The target was a cupin domain protein.

Target sequence: MFELDMTEGWEPVPDTTGIAQKPLSGNFDEANAQGYRTRCVRVAPGGETDEPFVHAYWEEVFVLEGTLTSKADGTSVTAPAYVIRPPGTPHGPILSEGGCVLIEFQYFSDRSLGMREHLDHMALGESGGAN

Starting antibody Fv, with VH and VL each numbered sequentially: VH: EVQLQQSGAELVKPGASVKLSCTSSGFTSTNSYIQWVKQRPEEGLEWIGRIVLDTGRTKYDPKFQGKATITVDTSSNTAYLQLNSLTSEDTALYYCTRNDFIYSPFPDYWGQGTLVTVSA VL: DIQMTQSPASLSASVGETVTITCRASGNIDIMLSWFQQKQGKSPQLLVYSAFYLADGVPSRFSGSGSGTQYSLKINSLQPEDFGTYYCQHARYTPRTFGGGTKLEIK

The two are predicted to dock like this:
């Protein structure tokens, strides 16, 4: 176990404004759809992304400090907060006017295949249901 | 009703410039982006670039750097594509597309297209 | 830049047949891929987003699949209205390149 160093080791997140990351653990192989990553993310005041994003992995987010806003609909969550993003679900862009600190857990799982089928059902608005 | 209305066909001479427009209506969010796509006769679709409506930030395919300039007037919900130094290779149908951030990062709305013809 | 290689370039099929169109990316695009249908004289229309999900109003005989660099669009039990040209596009990076298209014609 270790205490987090919140002063050094930050790397910019590409194609973002004011967003930096610090990997904590894991071995994340996006090219082969394998593994997991836990990272700390810091969003400076006014930090943002420009475009929505979608990916094949699960993403769980704990908001430790501050407020995270979805630019898509203006909804916000303020620390302490929890967000989960299933595979294939578009999300973002994000904004944090006051800044925030997040812990993100990103992973590939066999459940992602089952969740895709479930999301397909919901996204199509399947009308053949006899409930 | 969501719509993308594009400006009318253009007949222009080589070496001239042209400015095409794309006006959005019916969208509930201004936090999206407009993309421009070129389609020459008997050829496929080419992505030109996009502009983020709330920040004005642009990205272009390198092939169109210097050829194309994308701008937006947020007060009129209108994006523009300016094409410079026109040649016969610029004769094409030009589409604008828009996504609503609520639904997808992928373009789910397309304008009707604007035909640009470059002829002496 | 990611190059999208779409195959086949053209395809002839009969009503009722099942066809598959493929799209290969030169690098990982992580399911940030869409499929479009363009009928003659019309604007393209979104069929599939996030590699798997059907856009509103798209019949369930269409399905998307794939991951990484390899993606497919499958059309079961072709109907007369399915003939036209199909394009894939990635959205992982800029430029957001399209595949070369697949013209689907009546046999």
């Amino acid at each position: 176990m270790f205490e987090l160093d919140m002063t050094e080791g930050w790397e910019p997140v590409p194609d973002t404004t004011g967003i930096a990351q610090k990997p904590l653990s894991g071995n994340f192989d996006e090219a082969n759809a394998q593994g997991y990553r836990t990272r700390c993310v810091r969003v400076a005041p006014g930090g943002e992304t420009d475009e929505p994003f979608v990916h094949a992995y699960w993403e769980e987010v704990f908001v430790l400090e501050g407020t995270l806003t979805s630019k898509a609909d203006g909804t916000s969550v303020t620390a302490p907060a929890y967000v989960i993003r299933p595979p294939g679900t578009p999300h973002g862009p994000i904004l944090s006017e006051g800044g925030c600190v997040l812990i993100e857990f990103q992973y590939f799982s066999d459940r992602s295949l089952g969740m895709r089928e479930h999301l397909d059902h919901m996204a199509l608005g399947e009308s053949g249901g006899a409930n | 009703e969501v719509q993308l209305q594009q400006s009318g066909a253009e007949l222009v001479k080589p070496g001239a410039s042209v400015k095409l427009s794309c006006t959005s209506s019916g969208f509930t969010s201004t936090n999206s982006y407009i993309q421009w796509v070129k389609q020459r006769p008997e050829e496929g679709l080419e992505w030109i670039g996009r502009i983020v409506l709330d920040t004005g930030r642009t990205k272009y395919d390198p092939k169109f750097q210097g050829k194309a300039t994308i701008t937006v007037d947020t007060s009129s919900n209108t994006a523009y594509l300016q094409l410079n130094s026109l040649t016969s290779e610029d004769t094409a149908l030009y589409y604008c597309t828009r996504n609503d951030f609520i639904y997808s990062p992928f373009p789910d709305y397309w304008g009707q297209g604007t035909l640009v013809t470059v002829s002496a | 830049d990611i190059q999208m290689t779409q195959s086949p370039a053209s395809l002839s099929a009969s009503v009722g047949e099942t066809v598959t169109i493929t799209c290969r990316a030169s690098g990982n695009i992580d399911i940030m891929l869409s499929w479009f249908q363009q009928k003659q004289g019309k604007s393209p229309q979104l069929l599939v987003y996030s590699a798997f999900y059907l856009a509103d109003g798209v019949p369930s005989r269409f399905s998307g699949s794939g991951s990484g660099t390899q993606y497919s669009l499958k059309i079961n039990s072709l109907q007369p209205e399915d003939f036209g040209t199909y394009y894939c596009q990635h959205a992982r990076y800029t430029p957001r390149t399209f595949g070369g298209g697949t013209k689907l014609e009546i046999k």

All structures and binding outcomes here were computed predictions, and none was measured.

The first mutant, VL I31L+Y53I, was predicted to bind better than the starting design. In CDR-L1, isoleucine had rested against target H55 and A56, whereas leucine only grazed that area. In CDR-L2, the tyrosine had lain against target G88, R116 and L119, and its replacement found no steady partner. Meanwhile VH R57 gained a hydrogen bond to target T17, VH I102 met target A72, and VH F106 left target V54. The benefit may have come from the Fv settling differently, and both changes were kept.

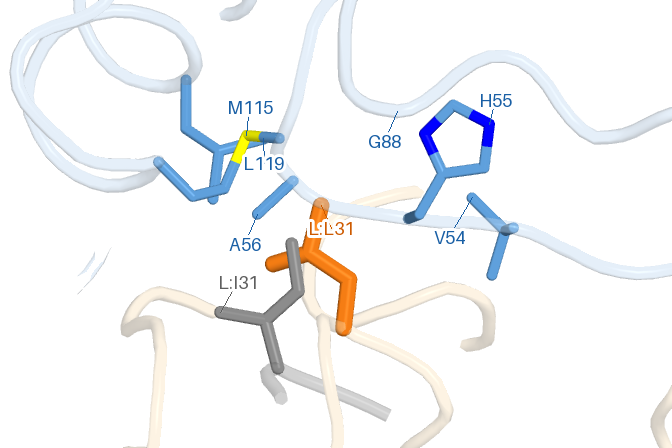
VL I31L is shown with the old side chain gray, the new one orange, and target residues including V54, H55, A56 and G88 blue. These views use one predicted model apiece and draw its polar contacts as dashes; the description keeps to bonds found in a majority of the models.

VH K59Y+I102F was predicted to be severely damaging. It removed the CDR-H2 lysine's salt bridge to target D15 and enlarged the CDR-H3 residue beside target A72. The mutant could not be placed reliably on the target, so lost charge pairing and crowding remained only possible explanations. Neither change was retained.

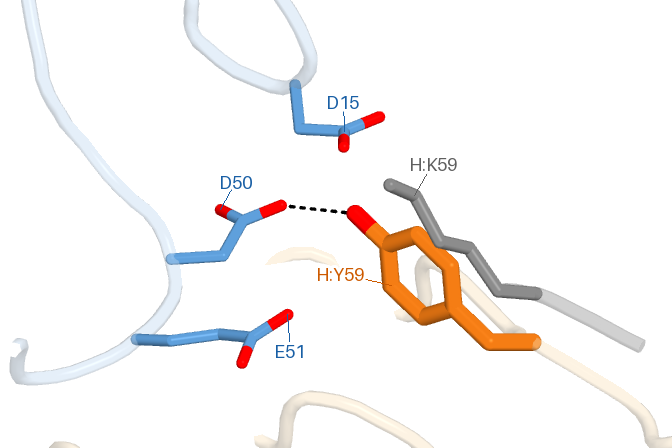
VH K59Y is shown with target D15, D50 and E51.

Combining VH Y103H with VL I29V+A91G was predicted to be tolerated, without gain. The CDR-H3 tyrosine had touched target A72, P90 and H91 and hydrogen-bonded to D73, while histidine held no steady contact. Neither VL position engaged the target before or after. Apparently the tyrosine's contacts were dispensable in this combination, but the best design so far stayed as it was.

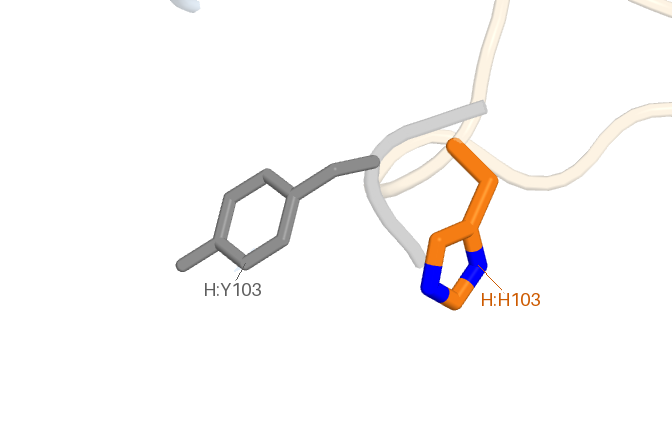
VH Y103H is shown with the old binder laid onto the new pose and no target residue near enough to draw.

VH S104R with VL L31F+R96N was predicted to bind far more weakly and was dropped. VL R96 in CDR-L3 had formed a salt bridge with target E51, which neutral asparagine could not reproduce. VH S104 had only brushed target P52, and VL L31 the area around target H55. Losing the charge or forcing in a larger side chain could have been responsible, but there was no dependable model of the complex to tell.

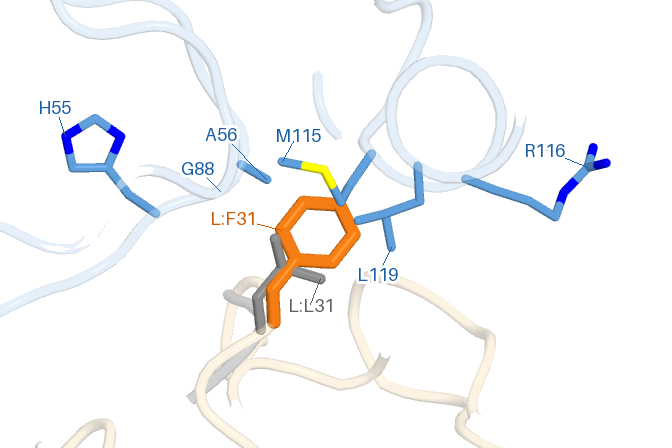
VL L31F is laid onto the earlier design's pose, beside target residues including H55, A56 and G88.

The CDR-H3 mutant VH I102S+S104R+F106W was predicted to be advantageous. Serine only skimmed target A72 and D73, where isoleucine had leaned on A72, and arginine had no steady partner. Tryptophan, however, reached target P90 from a position where phenylalanine had been idle. A broad aromatic face suits a proline ring, making this a plausible source of the gain, though it was not isolated. All three changes were carried forward, showing that VH S104R was acceptable at least in this company.

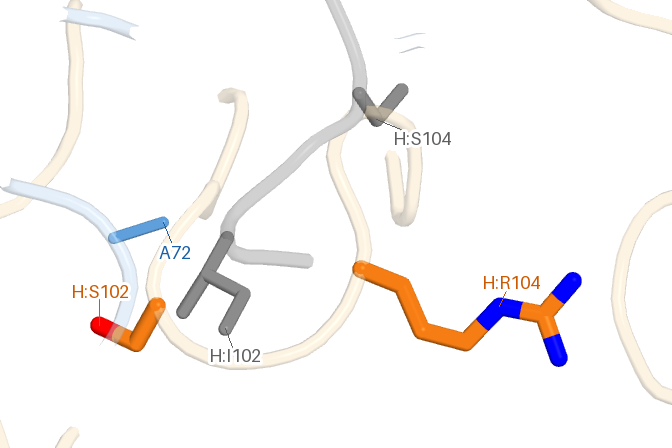
VH I102S+S104R is shown with target A72, the old binder laid onto the new pose.

On that background, VH N99L was predicted to bind more tightly and was kept. Neither side chain at this position near the base of CDR-H3 steadily touched the target. Elsewhere, VH N31 gained a hydrogen bond to the backbone of target A72, and VL R92 came away from target F53. Leucine may have altered how the loop was supported, but the contacts did not explain the improvement.

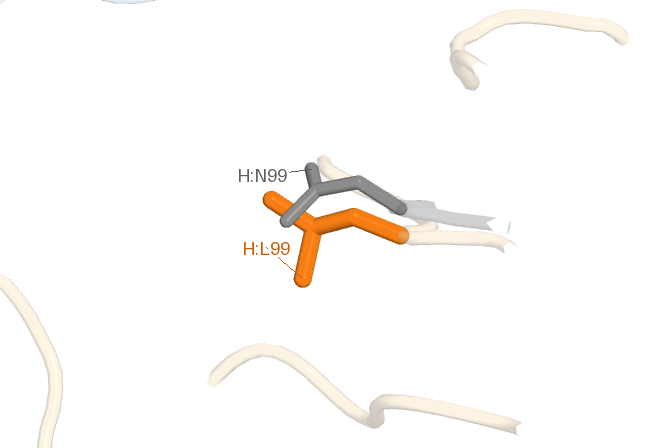
VH N99L is shown with no target residue close enough to draw.

VH F101Y was predicted to leave binding about the same. Both rings sat against target P52 and P93, so the added hydroxyl seemed to offer little here. VL R92 regained target F53, while VH R104 lost a hydrogen bond it had by then made to the backbone of target P90, and VL N28 lost contact with target A31. The change was not adopted.

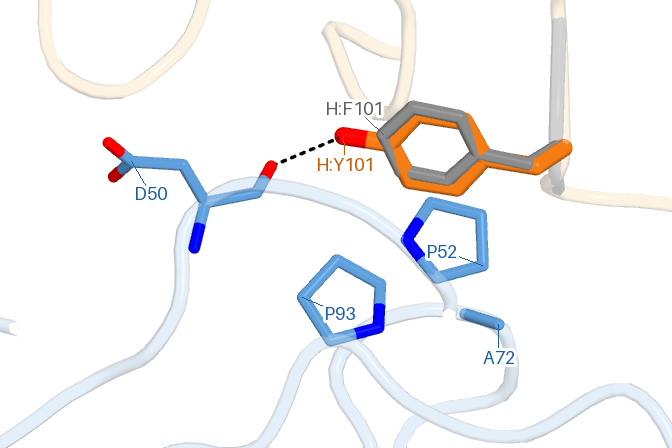
VH F101Y is shown with target D50, P52, A72 and P93.

VH N31Y+F101Y together with VL I29V was predicted to bind worse. In CDR-H1, asparagine's hydrogen bonds to the backbone of target K71 and A72 gave way to a tyrosine resting on K71 alone. VH Y101 stayed against the two target prolines, and VL V29 remained out of contact. VL R92 picked up target F53, but VH T55 lost a hydrogen bond to target D50 and VH R104 no longer lay against target P90. The losses may have outweighed the new packing, and the mutant was set aside.

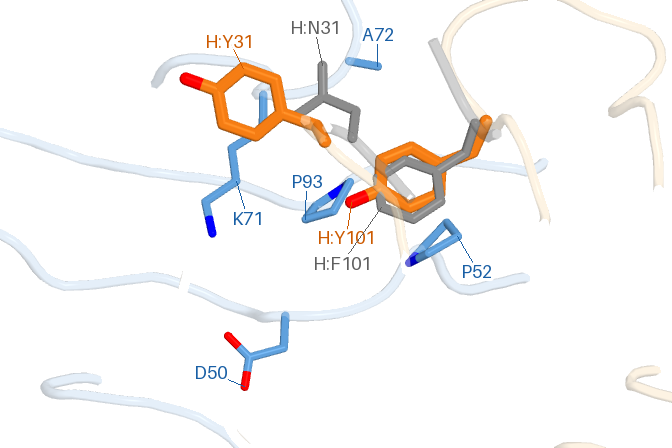
VH N31Y+F101Y is shown with target D50, P52, K71, A72 and P93.

VH N31Y+F101Y+P107R was predicted to bind better and became the best design so far. This time VH Y31 covered both target K71 and A72, and VH Y101 added a hydrogen bond to the backbone of target D50. VH T55 also settled against target D50, and VL D30 against target A56. VH R107, like the proline before it, had no steady target contact. Because the same two tyrosines appeared in the preceding mutant, the difference lay in adding VH P107R, omitting VL I29V, or both. Removing the proline may have freed CDR-H3 to fit more closely.

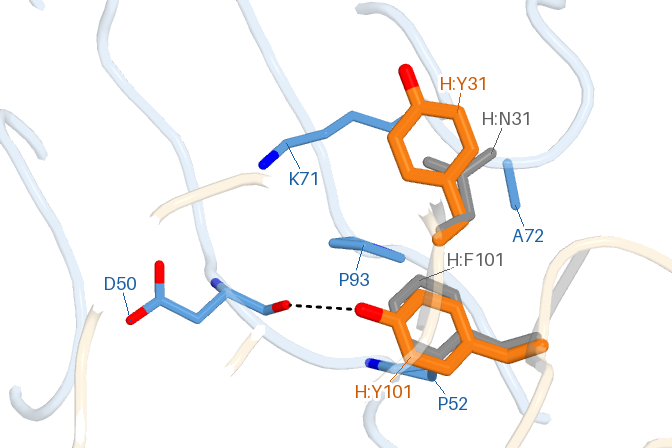
VH N31Y+F101Y is drawn among target D50, P52, K71, A72 and P93.

VH R50N+R104Y with VL L31Y was predicted to bind far worse and was discarded. VH R50 in CDR-H2 had formed a salt bridge with target E51, VH R104 had hydrogen-bonded to the backbone of target P90, and VL L31 had nestled against target H55 and A56. No trustworthy arrangement emerged for the mutant. Like the earlier mutant containing VL L31F+R96N, it both removed an arginine from target E51 and put an aromatic ring at VL 31, so those two suspects could not be separated.

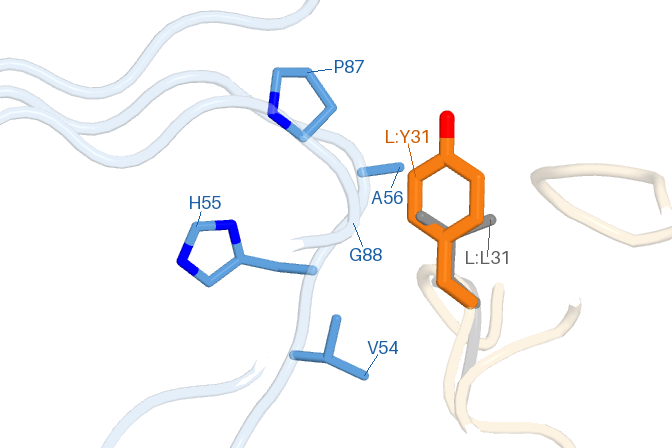
VL L31Y is laid onto the earlier design's pose, with target V54, H55, A56, P87 and G88.

The single change VL D30Q was predicted to be tolerated. The CDR-L1 aspartate had sat near the like charge of target E30. Glutamine removed that pairing, hydrogen-bonded to the backbones of target E30 and A56, and touched E30, H55 and F108. The tidier chemistry brought no predicted gain, suggesting that the repulsion had cost little, and aspartate stayed.

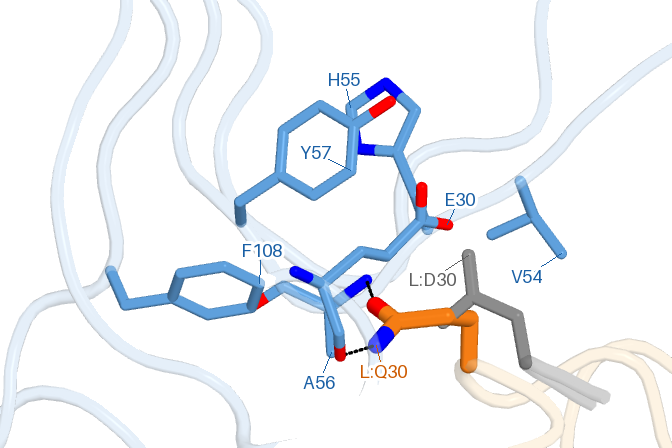
VL D30Q is shown with target residues including E30, H55, A56 and F108.

Taken alone, VH R104Y was predicted to bind about as well as the best design so far. Tyrosine preserved the hydrogen bond to the backbone of target P90, so a positive charge seemed unnecessary here. This pointed to VH R50N or VL L31Y as the likelier cause of the earlier collapse. Arginine was retained.

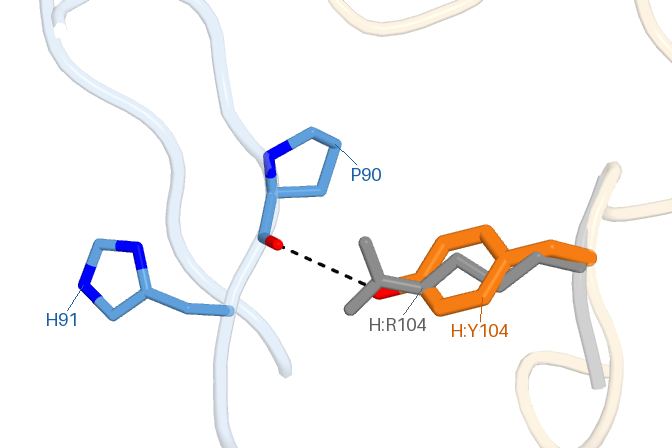
VH R104Y is shown with target P90 and H91.

VH Y33V with VL L31I+R92K was predicted to bind more weakly and was not kept. Each replacement held its predecessor's partners: valine touched target E51, isoleucine touched target H55 and A56 and added V54, and lysine maintained a salt bridge with target E30. However, VH Y31 lost target A72, and VH Y101 lost its hydrogen bond to target D50. Shrinking VH Y33 may have loosened its neighbours, though either VL change could have contributed.

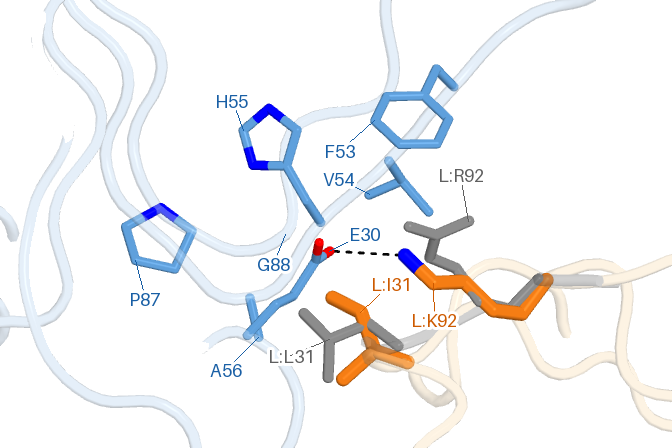
VL L31I+R92K is shown with target residues including E30, F53, V54, H55 and A56.

VL D30P was predicted to make little difference. Proline lay against target E30 but gave up aspartate's contacts with target H55 and A56, including the backbone hydrogen bond. VL R92 lost its salt bridge to target E30, and VH Y31 and T55 lost packing with target A72 and D50, respectively. Relief of repulsion may have offset some of this, but the contacts did not explain the even result. The change was left out.

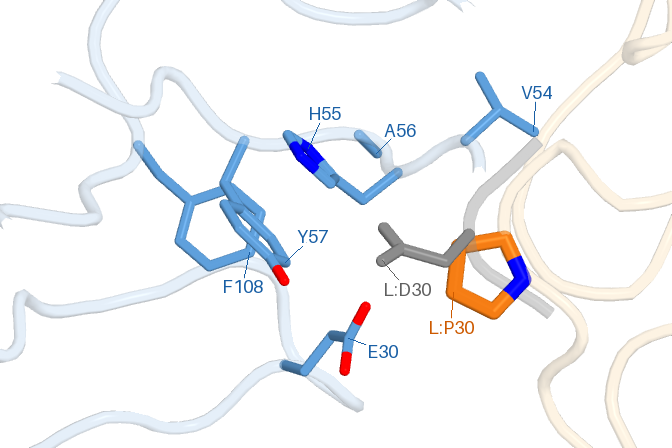
VL D30P is shown with target residues including E30, H55, A56 and Y57.

The best design overall carried VH N31Y+N99L+F101Y+I102S+S104R+F106W+P107R and VL I31L+Y53I. It was predicted to bind far better than the start, with a confidently modelled interface.

Final sequence: VH: EVQLQQSGAELVKPGASVKLSCTSSGFTSTYSYIQWVKQRPEEGLEWIGRIVLDTGRTKYDPKFQGKATITVDTSSNTAYLQLNSLTSEDTALYYCTRLDYSYRPWRDYWGQGTLVTVSA VL: DIQMTQSPASLSASVGETVTITCRASGNIDLMLSWFQQKQGKSPQLLVYSAFILADGVPSRFSGSGSGTQYSLKINSLQPEDFGTYYCQHARYTPRTFGGGTKLEIK

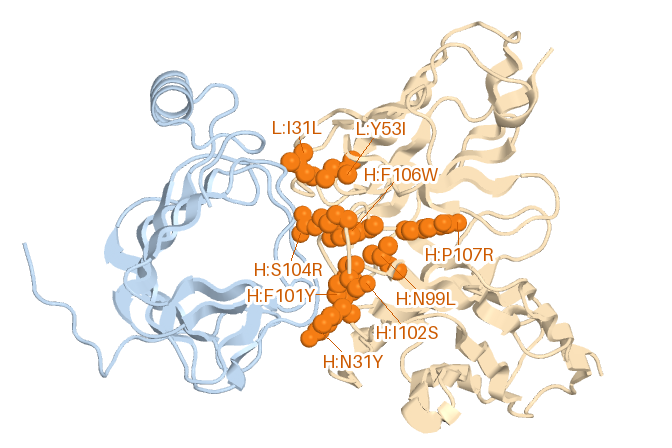
The whole final complex is shown with the target pale blue, the binder pale orange, and side chains differing from the start as orange spheres.

Against this target, the predictions favored positive side chains facing the acidic residues: VH R50 and VL R96 at target E51, VH K59 at target D15, and VH R57, which was never varied, at target E48 and D50. They also favored designs with aromatic rings against the target's prolines and nearby loop: VH Y101 on P52 and P93, VH W106 on P52 and P90, and, in the right company, VH Y31 on K71 and A72. Medium-sized hydrophobic residues, VL L31 and M32, covered target F53 to A56. Away from direct contact, leucine was favored at VH 99, and possibly arginine at VH 107, while VL 30 and VH 104 accepted quite different side chains.

The predictions argued against removing the salt bridges to target E51 or D15, placing aromatic bulk at VL 31 or VH 102, and shrinking VH Y33, although each of those warnings came from a mutant with several changes.